# Mutational analysis of a nanobody designed against regulatory protein MunI

The target is regulatory protein MunI from Candidatus Roizmanbacteria.

Target sequence: MKYKHTYGRLGKEISRIRKAKDISQDNLAVNCNIDRSYLSEIEEGKANPSLKILCNIADGLNIQISQLFINI

Starting nanobody, numbered sequentially along the chain: QVQLVESGGGSVQAGGSLRLSCAASGSTSSIKTMAWFRQAPGKGREGVAVIGRKTNYADAVKGRFTISQDNAKNTLYLQMNSLKPEDTAMYYCAADIFTITGSYAYELDLYNYWGQGTQVTVSS

Backbone model:
């Protein structure tokens, strides 16, 4: 519970960037080698993704990883 | 992977014209969105014009600036007419491998490739 807001804001930022670049959850999940359902949980703030997974997501969105944390 | 180099900046009197160029090299076939941004001294970097699926312009430059690119997307241009002192800024070329939609196209953190900029100075 201590990190609920952080994961929520992180997931919201991932979702915003993905939609802004017209990338489907399916395509991003494939590029990150994770299940689409897991990506959906990450975007909803219901998951605790590792730094490795976040690096893969940033690469899949073609952004610097720091962008994911701008609103935290 | 992608390198961007701007050129064509300089000093001009108000009402004059300049044409900026941005040469892209490397994995240029992967580029789907290119844009011009600018930054005046002491201000944040702001979007000027974007070319991707559609062409868009910031309100401040509509009717005066024209963004274009060559067929191979190796060179991006910004034709700047009717220049005003308010257009004085460092102008940056930016690119990304994804289409960036709508108003998001002016959010600088969405672009992964940047040039080092070219200065435009418009005197009264």
């Amino acid at each position: 519970m201590k990190y609920k807001h952080t994961y929520g804001r992180l997931g919201k930022e991932i979702s915003r960037i993905r939609k802004a670049k017209d990338i489907s959850q399916d395509n991003l999940a494939v590029n990150c080698n994770i299940d689409r359902s897991y990506l959906s949980e990450i975007e909803e703030g219901k998951a605790n993704p590792s730094l490795k997974i976040l690096c893969n997501i940033a690469d899949g969105l073609n952004i610097q990883i720091s962008q994911l944390f701008i609103n935290i | 992977q992608v390198q961007l180099v701007e050129s064509g900046g300089g000093s001009v009197q108000a009402g004059g014209s300049l044409r900026l160029s941005c040469a892209a090299s490397g994995s240029t076939s992967s580029i789907k969105t290119m844009a011009w941004f600018r930054q005046a001294p002491g201000k944040g970097r702001e979007g000027v014009a974007v070319i991707g699926r559609k062409t868009n312009y910031a309100d401040a430059v509509k009717g005066r600036f024209t963004i274009s690119q060559d067929n191979a997307k190796n060179t991006l241009y910004l034709q700047m007419n009717s220049l005003k002192p308010e257009d004085t800024a460092m102008y940056y070329c930016a690119a990304d491998i994804f289409t960036i939609t709508g108003s998001y196209a002016y959010e600088l953190d969405l672009y992964n490739y940047w040039g080092q900029g070219t200065q435009v100075t418009v005197s009264s």

All structures and binding effects are predictions from computer-modelled interfaces, not measurements.

1. The starting nanobody, which serves as the initial working design, receives D96N and T101N in CDR3. D96 forms a salt bridge with target K21 and a hydrogen bond to target N62, while T101 hydrogen-bonds to the backbone of target A20. The variant is predicted to be a far worse binder and is set aside. It has no reliable modelled pose. Removing the charge opposite K21 is a plausible cause, although T101N may contribute.

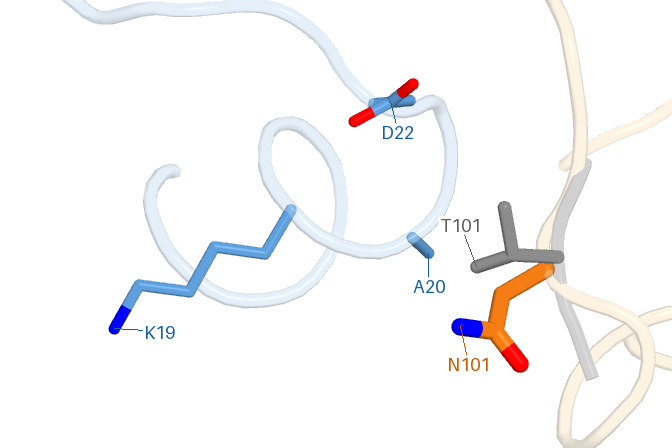
T101N near target K19, A20 and D22, with the variant laid onto the earlier pose and the old side chain in gray, the new one in orange and target residues in blue. Each close-up shows one of several predicted models, with close polar atoms joined by dashes; only those that persist from model to model count as bonds in the text.

2. T99L and T101S alter two CDR3 threonines. T99 only grazes target A20, K21 and D22, whereas T101 makes two hydrogen bonds to the A20 backbone. The pair leaves predicted affinity about the same and is not adopted. L99 remains peripheral, S101 keeps only the backbone-to-backbone bond, and nanobody L110 gains contact with A20. A bond between backbones needs no particular side chain, which may explain the tolerance.

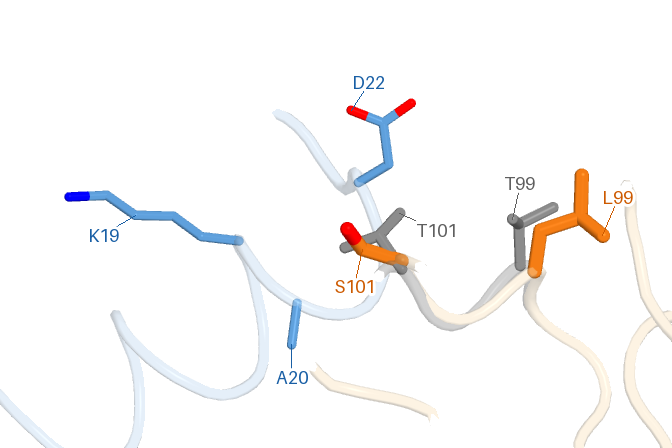
T101S and T99L with target K19, A20 and D22.

3. D96M is combined with L110G, also in CDR3. D96 pairs with target K21 and N62, and L110 rests against target I17 and K21 while its backbone hydrogen-bonds to K21. The predicted effect on binding, judged against the working design, is a large reduction. No dependable pose emerges. Methionine cannot form the salt bridge and glycine has no side chain to pack, so K21 probably loses support from two partners at once.

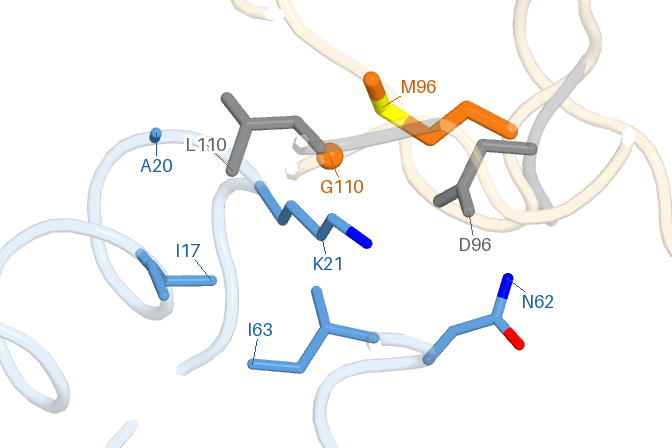
L110G and D96M laid onto the earlier pose, with target I17, A20, K21, N62 and I63.

4. The next CDR3 mutations are F98W and A105G. F98 lies against target K21, I23, L61 and N62, while A105 has no steady target contact. Predicted binding grows stronger, and this variant becomes the working design. W98 retains the packing on K21 and I23, gives up that on L61 and N62, and hydrogen-bonds to the backbone of target G60. The indole probably suits this site by combining a broad nonpolar face with an NH donor. G105 makes no steady contact, but an effect on loop shape cannot be excluded.

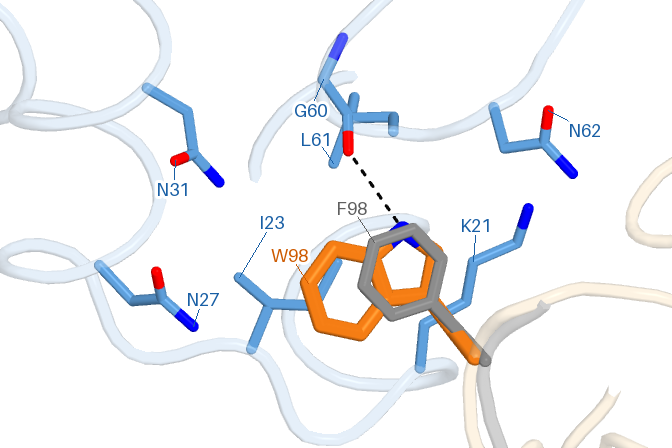
F98W among target K21, I23, N27, N31, G60, L61 and N62.

5. E107W and D109L replace two CDR3 acids, each of which forms a salt bridge with target R16. D109 also packs against and hydrogen-bonds to target Q67, and sits near the like charge of target E13. The mutations are predicted to destabilize the complex and are not kept. W107 lies against R16 and L109 against Q67, but both salt bridges and the hydrogen bond are gone. Nonpolar contact seems a poor substitute on this polar patch.

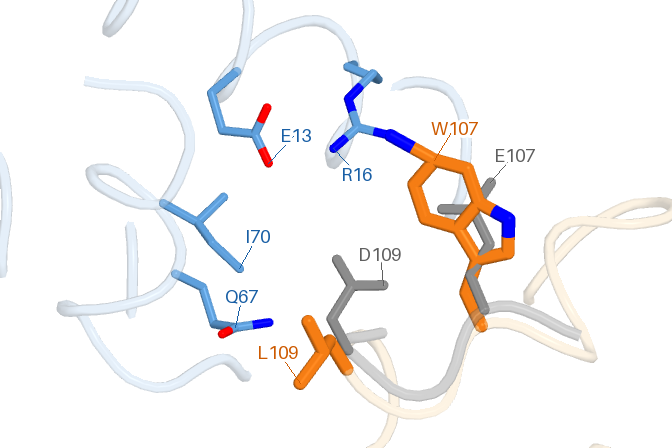
D109L and E107W with target E13, R16, Q67 and I70.

6. D96G is paired with I100P in CDR3. D96 engages target K21 and N62, whereas I100 only brushes target A20 and K21. In the prediction, the variant looks like a far worse binder than the working design. Its placement on the target is uncertain. Glycine removes the carboxylate, and both substitutions could change the loop backbone, so their effects cannot be separated.

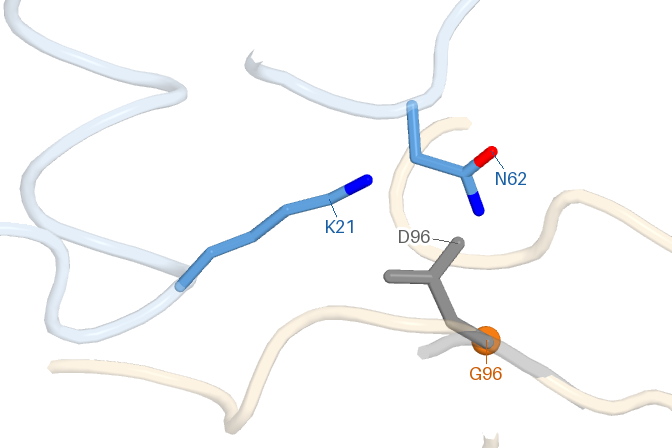
D96G laid onto the earlier pose, with target K21 and N62.

7. I97T changes a single CDR3 residue that packs against target N62. In this working design, the mutation sharply lowers predicted affinity and is not retained. The model yields no trustworthy pose. Threonine keeps the branched shape of isoleucine while being smaller and more polar, and the one known contact does not explain so large a loss.

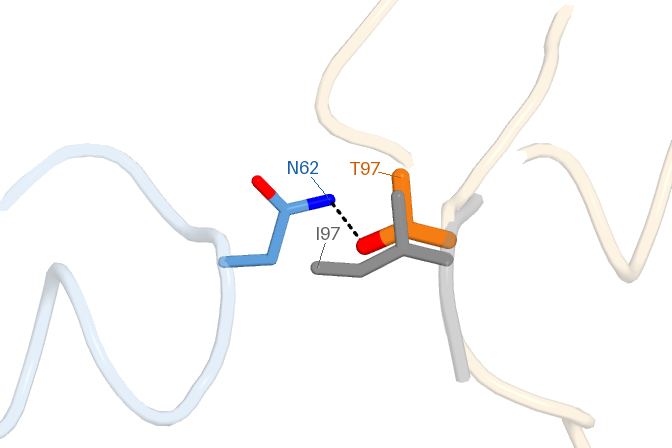
I97T beside target N62.

8. I97N and L110W are introduced together. I97 touches target N62, and L110 sits against target I17 and K21. Relative to the working design, the predicted effect is a large reduction in binding. The variant cannot be placed with confidence. Tryptophan may be too bulky for the space that leucine occupies, but the change at 97 could also be responsible.

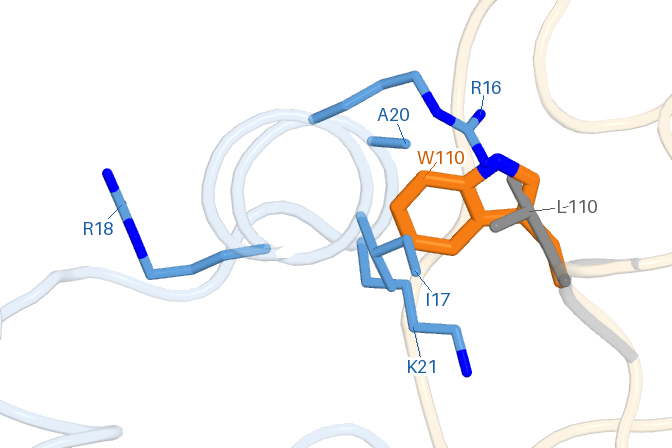
L110W laid onto the earlier pose, with target R16, I17, R18, A20 and K21.

9. N112T alters a CDR3 residue that both packs against and hydrogen-bonds to target N62. The predicted strength of binding shrinks greatly, and the working design stands. No well-defined pose is found. Threonine branches close to the backbone and has less reach than asparagine, so it may fail to meet N62 or may disturb the loop.

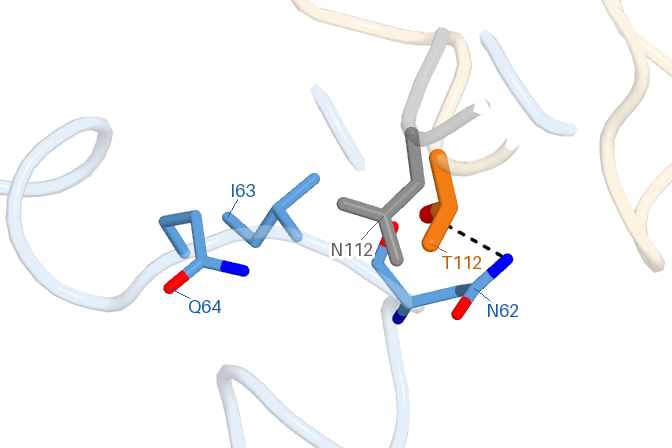
N112T with target N62, I63 and Q64.

10. R53L in CDR2 is combined with T99L. R53 forms a salt bridge with target D22 in the starting model but only skims it in the working design, and T99 lightly touches target A20, K21 and D22. The pair is predicted to destabilize the complex severely. There is no reliable pose. Since T99L is tolerated in variant 2, suspicion falls on the loss of positive charge near D22, although R53L is not tested alone.

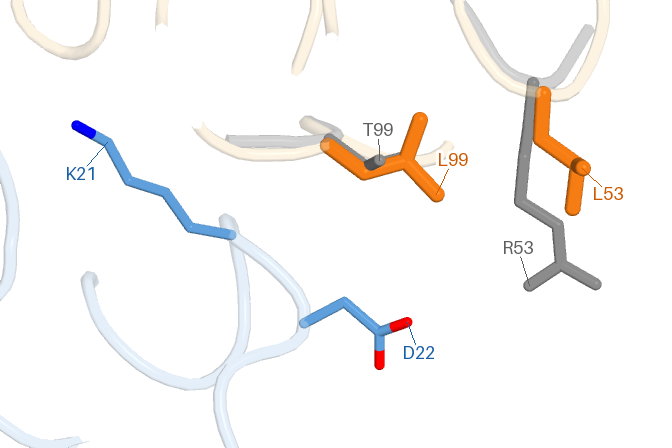
T99L and R53L with target K21 and D22.

11. D96S alone replaces the aspartate that forms a salt bridge with target K21 and both touches and hydrogen-bonds to target N62. The variant is predicted to bind far worse than the working design. It lacks a convincing pose. This single mutation shows that the prediction depends on position 96 itself. A short, neutral hydroxyl apparently cannot replace a carboxylate that links two target residues, consistent with variants 1, 3 and 6.

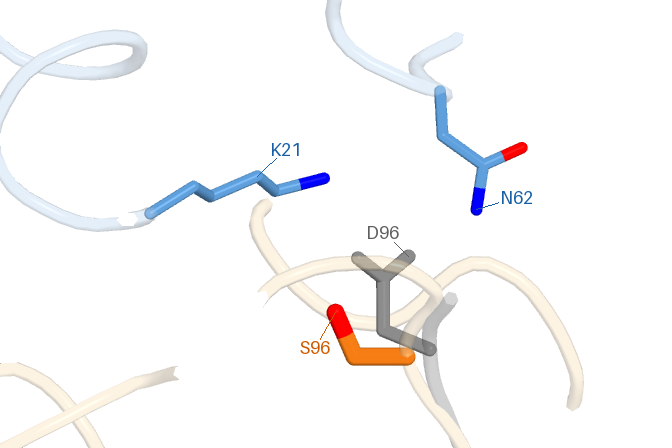
D96S laid onto the earlier pose, with target K21 and N62.

12. E107Q and L110F are applied together. E107 is paired with target R16, and L110 contacts target I17 and K21. The combination greatly lowers predicted affinity and is dropped. The pose is left unresolved. Glutamine preserves the size of glutamate without its charge, while phenylalanine adds a rigid ring beside the target helix, and either change could account for the loss.

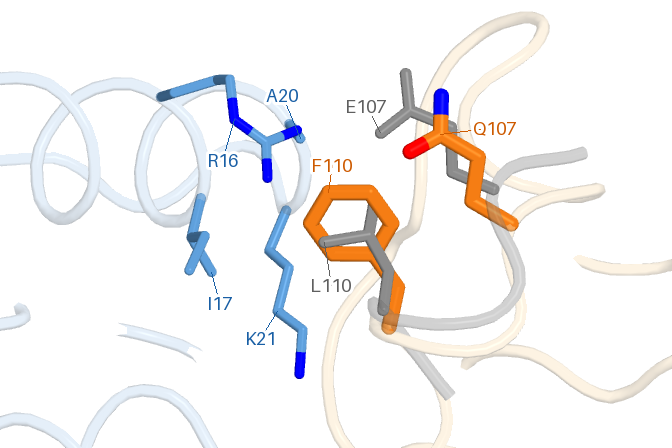
L110F and E107Q with target R16, I17, A20 and K21.

13. W98L and Y104L exchange two CDR3 aromatics for leucine. W98 packs against target K21 and I23 and bonds to the target G60 backbone, and Y104 covers target A20. Compared with the working design, the expected effect is a large reduction in binding. No credible pose results. Leucine offers less surface at both sites and cannot donate the bond to G60, so hydrophobic character alone appears insufficient.

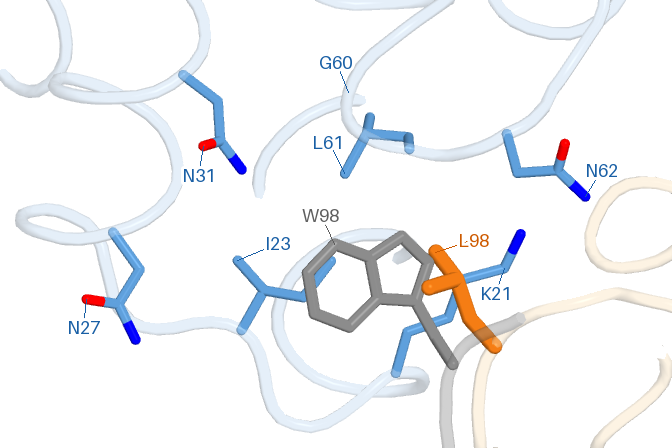
W98L among target K21, I23, N27, N31, G60, L61 and N62.

14. D96S and I97A shorten adjacent residues. Both originally contact target N62, and D96 also pairs with target K21. Modelled binding weakens greatly, so the working design is unchanged. The variant has no dependable pose. D96S is sufficient for such a loss in variant 11, so little can be learned about alanine at 97.

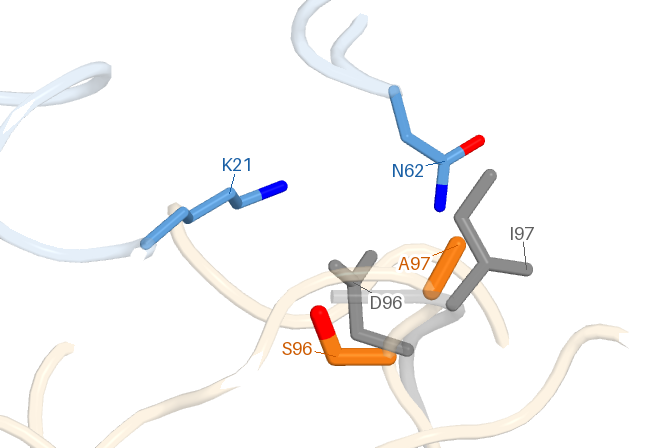
D96S and I97A laid onto the earlier pose, with target K21 and N62.

15. Y104W enlarges the aromatic residue that lies against target A20. The mutation is predicted to destabilize the complex and is not carried forward. W104 touches both A20 and target R16, but the salt bridge between nanobody E107 and R16 disappears. The larger ring probably intrudes on that pair, gaining packing at the expense of a more useful charge interaction.

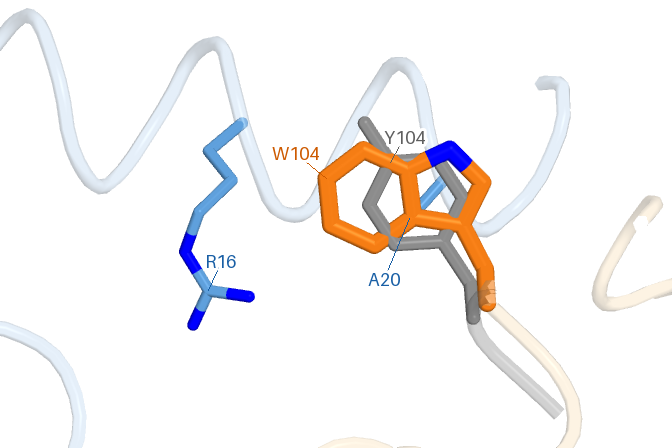
Y104W with target R16 and A20.

16. W98H changes the residue that lies against target K21 and I23 and hydrogen-bonds to the target G60 backbone. The modelled variant looks like a worse binder than the working design, so tryptophan stays. H98 packs against K21, I23 and target L61 but makes no bond to G60. Its smaller ring presumably covers less surface and cannot position an NH as the indole does.

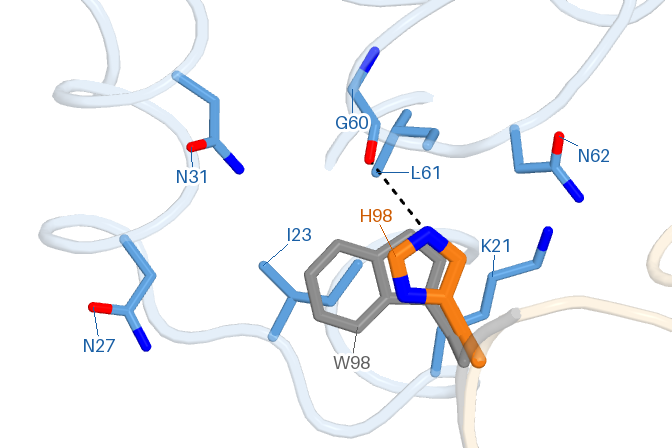
W98H among target K21, I23, N27, N31, G60, L61 and N62.

17. D109N converts an acid to its amide. D109 forms a salt bridge with target R16, touches and hydrogen-bonds to target Q67, and lies close to target E13. The mutation raises predicted affinity and enters the working design. N109 keeps both interactions with Q67 and loses the salt bridge along with the repulsion from E13. Relieving that repulsion probably outweighs the lost bridge, since nanobody E107 is still available to R16. Unlike the leucine in variant 5, asparagine preserves the hydrogen bond.

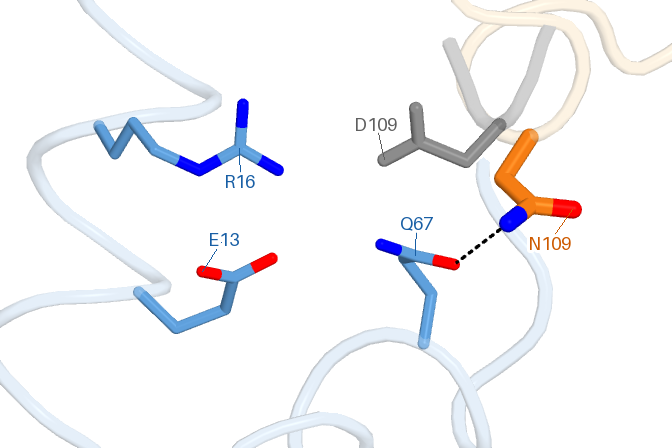
D109N with target E13, R16 and Q67.

18. I97T is combined with N112K. Both original residues pack against target N62, and N112 also hydrogen-bonds to N62 and target Q64. The predicted effect on binding is an improvement, and the variant becomes the working design. T97 now hydrogen-bonds to N62, while K112 packs against it without the former bonds. Nanobody W98 gains contact with N62, and N109 loses its packing on target Q67. The two positions appear to trade roles around N62. The contrast with variant 7 suggests that T97 depends on K112, on N109 or on both.

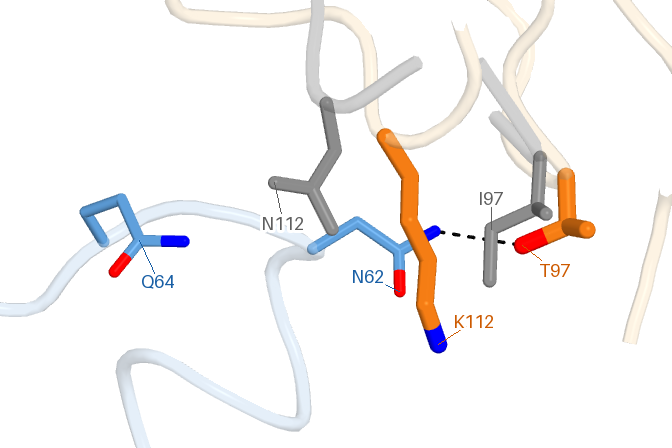
N112K and I97T with target N62 and Q64.

19. T99I is paired with L110F. T99 has only marginal contact with target A20, K21 and D22, and L110 packs against target I17 and K21, with a backbone hydrogen bond to K21. Predicted binding becomes far weaker, and neither mutation is kept. I99 stays marginal, while F110 retains the leucine's contacts and adds A20. These contacts do not explain the loss. Strain from the ring is possible, as every variant that replaces L110 fares badly, but none changes it alone.

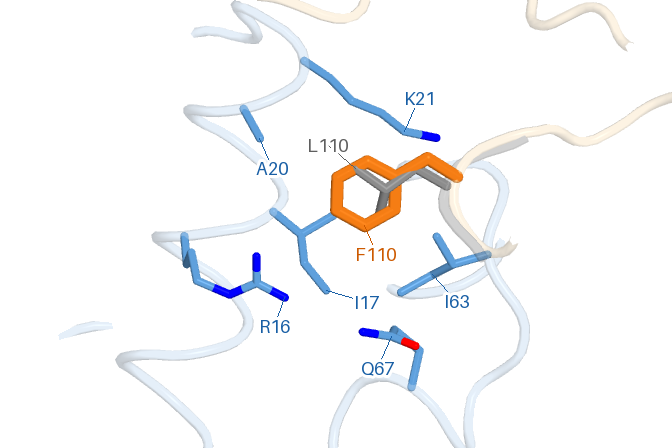
L110F with target R16, I17, A20, K21, I63 and Q67.

The best design overall is variant 18, which carries I97T, F98W, A105G, D109N and N112K. It has a confidently modelled interface and is predicted to bind far better than the starting nanobody.

Final sequence: QVQLVESGGGSVQAGGSLRLSCAASGSTSSIKTMAWFRQAPGKGREGVAVIGRKTNYADAVKGRFTISQDNAKNTLYLQMNSLKPEDTAMYYCAADTWTITGSYGYELNLYKYWGQGTQVTVSS

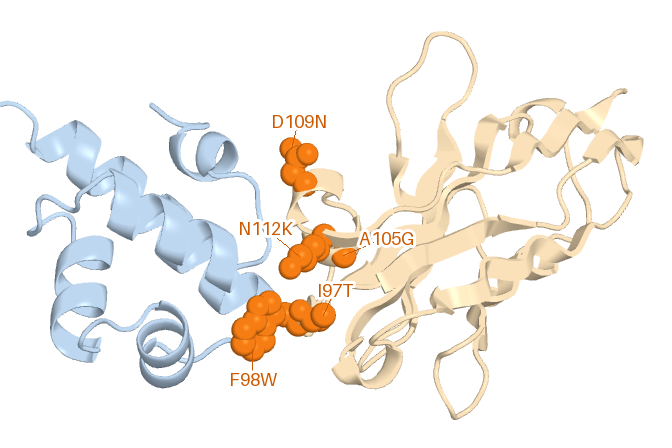
The final complex, with the target in pale blue, the nanobody in pale orange and side chains that differ from the start as orange spheres.

The predictions favor a binder whose CDR3 surrounds target K21 and N62. Nanobody position 96 calls for aspartate, which engages both. Tryptophan is preferred at 98, where it covers target K21 and I23 and bonds to the G60 backbone. Leucine at 110 suits target I17 and K21, tyrosine at 104 covers target A20, and threonine or possibly serine at 101 maintains a backbone bond to A20. Target N62 is served well by nanobody T97 and K112 together, a pair tested only in the presence of N109.

Around this core, the models favor glutamate at 107 opposite target R16, arginine at 53 opposite target D22, and a neutral amide at 109 that bonds to target Q67 without repelling E13. They argue against removing the charge at 96, shrinking 98, enlarging 104, or placing threonine at 112 or, on its own, at 97. Replacing L110 or making the partners of R16 hydrophobic also looks unfavorable, although that evidence comes only from paired mutations.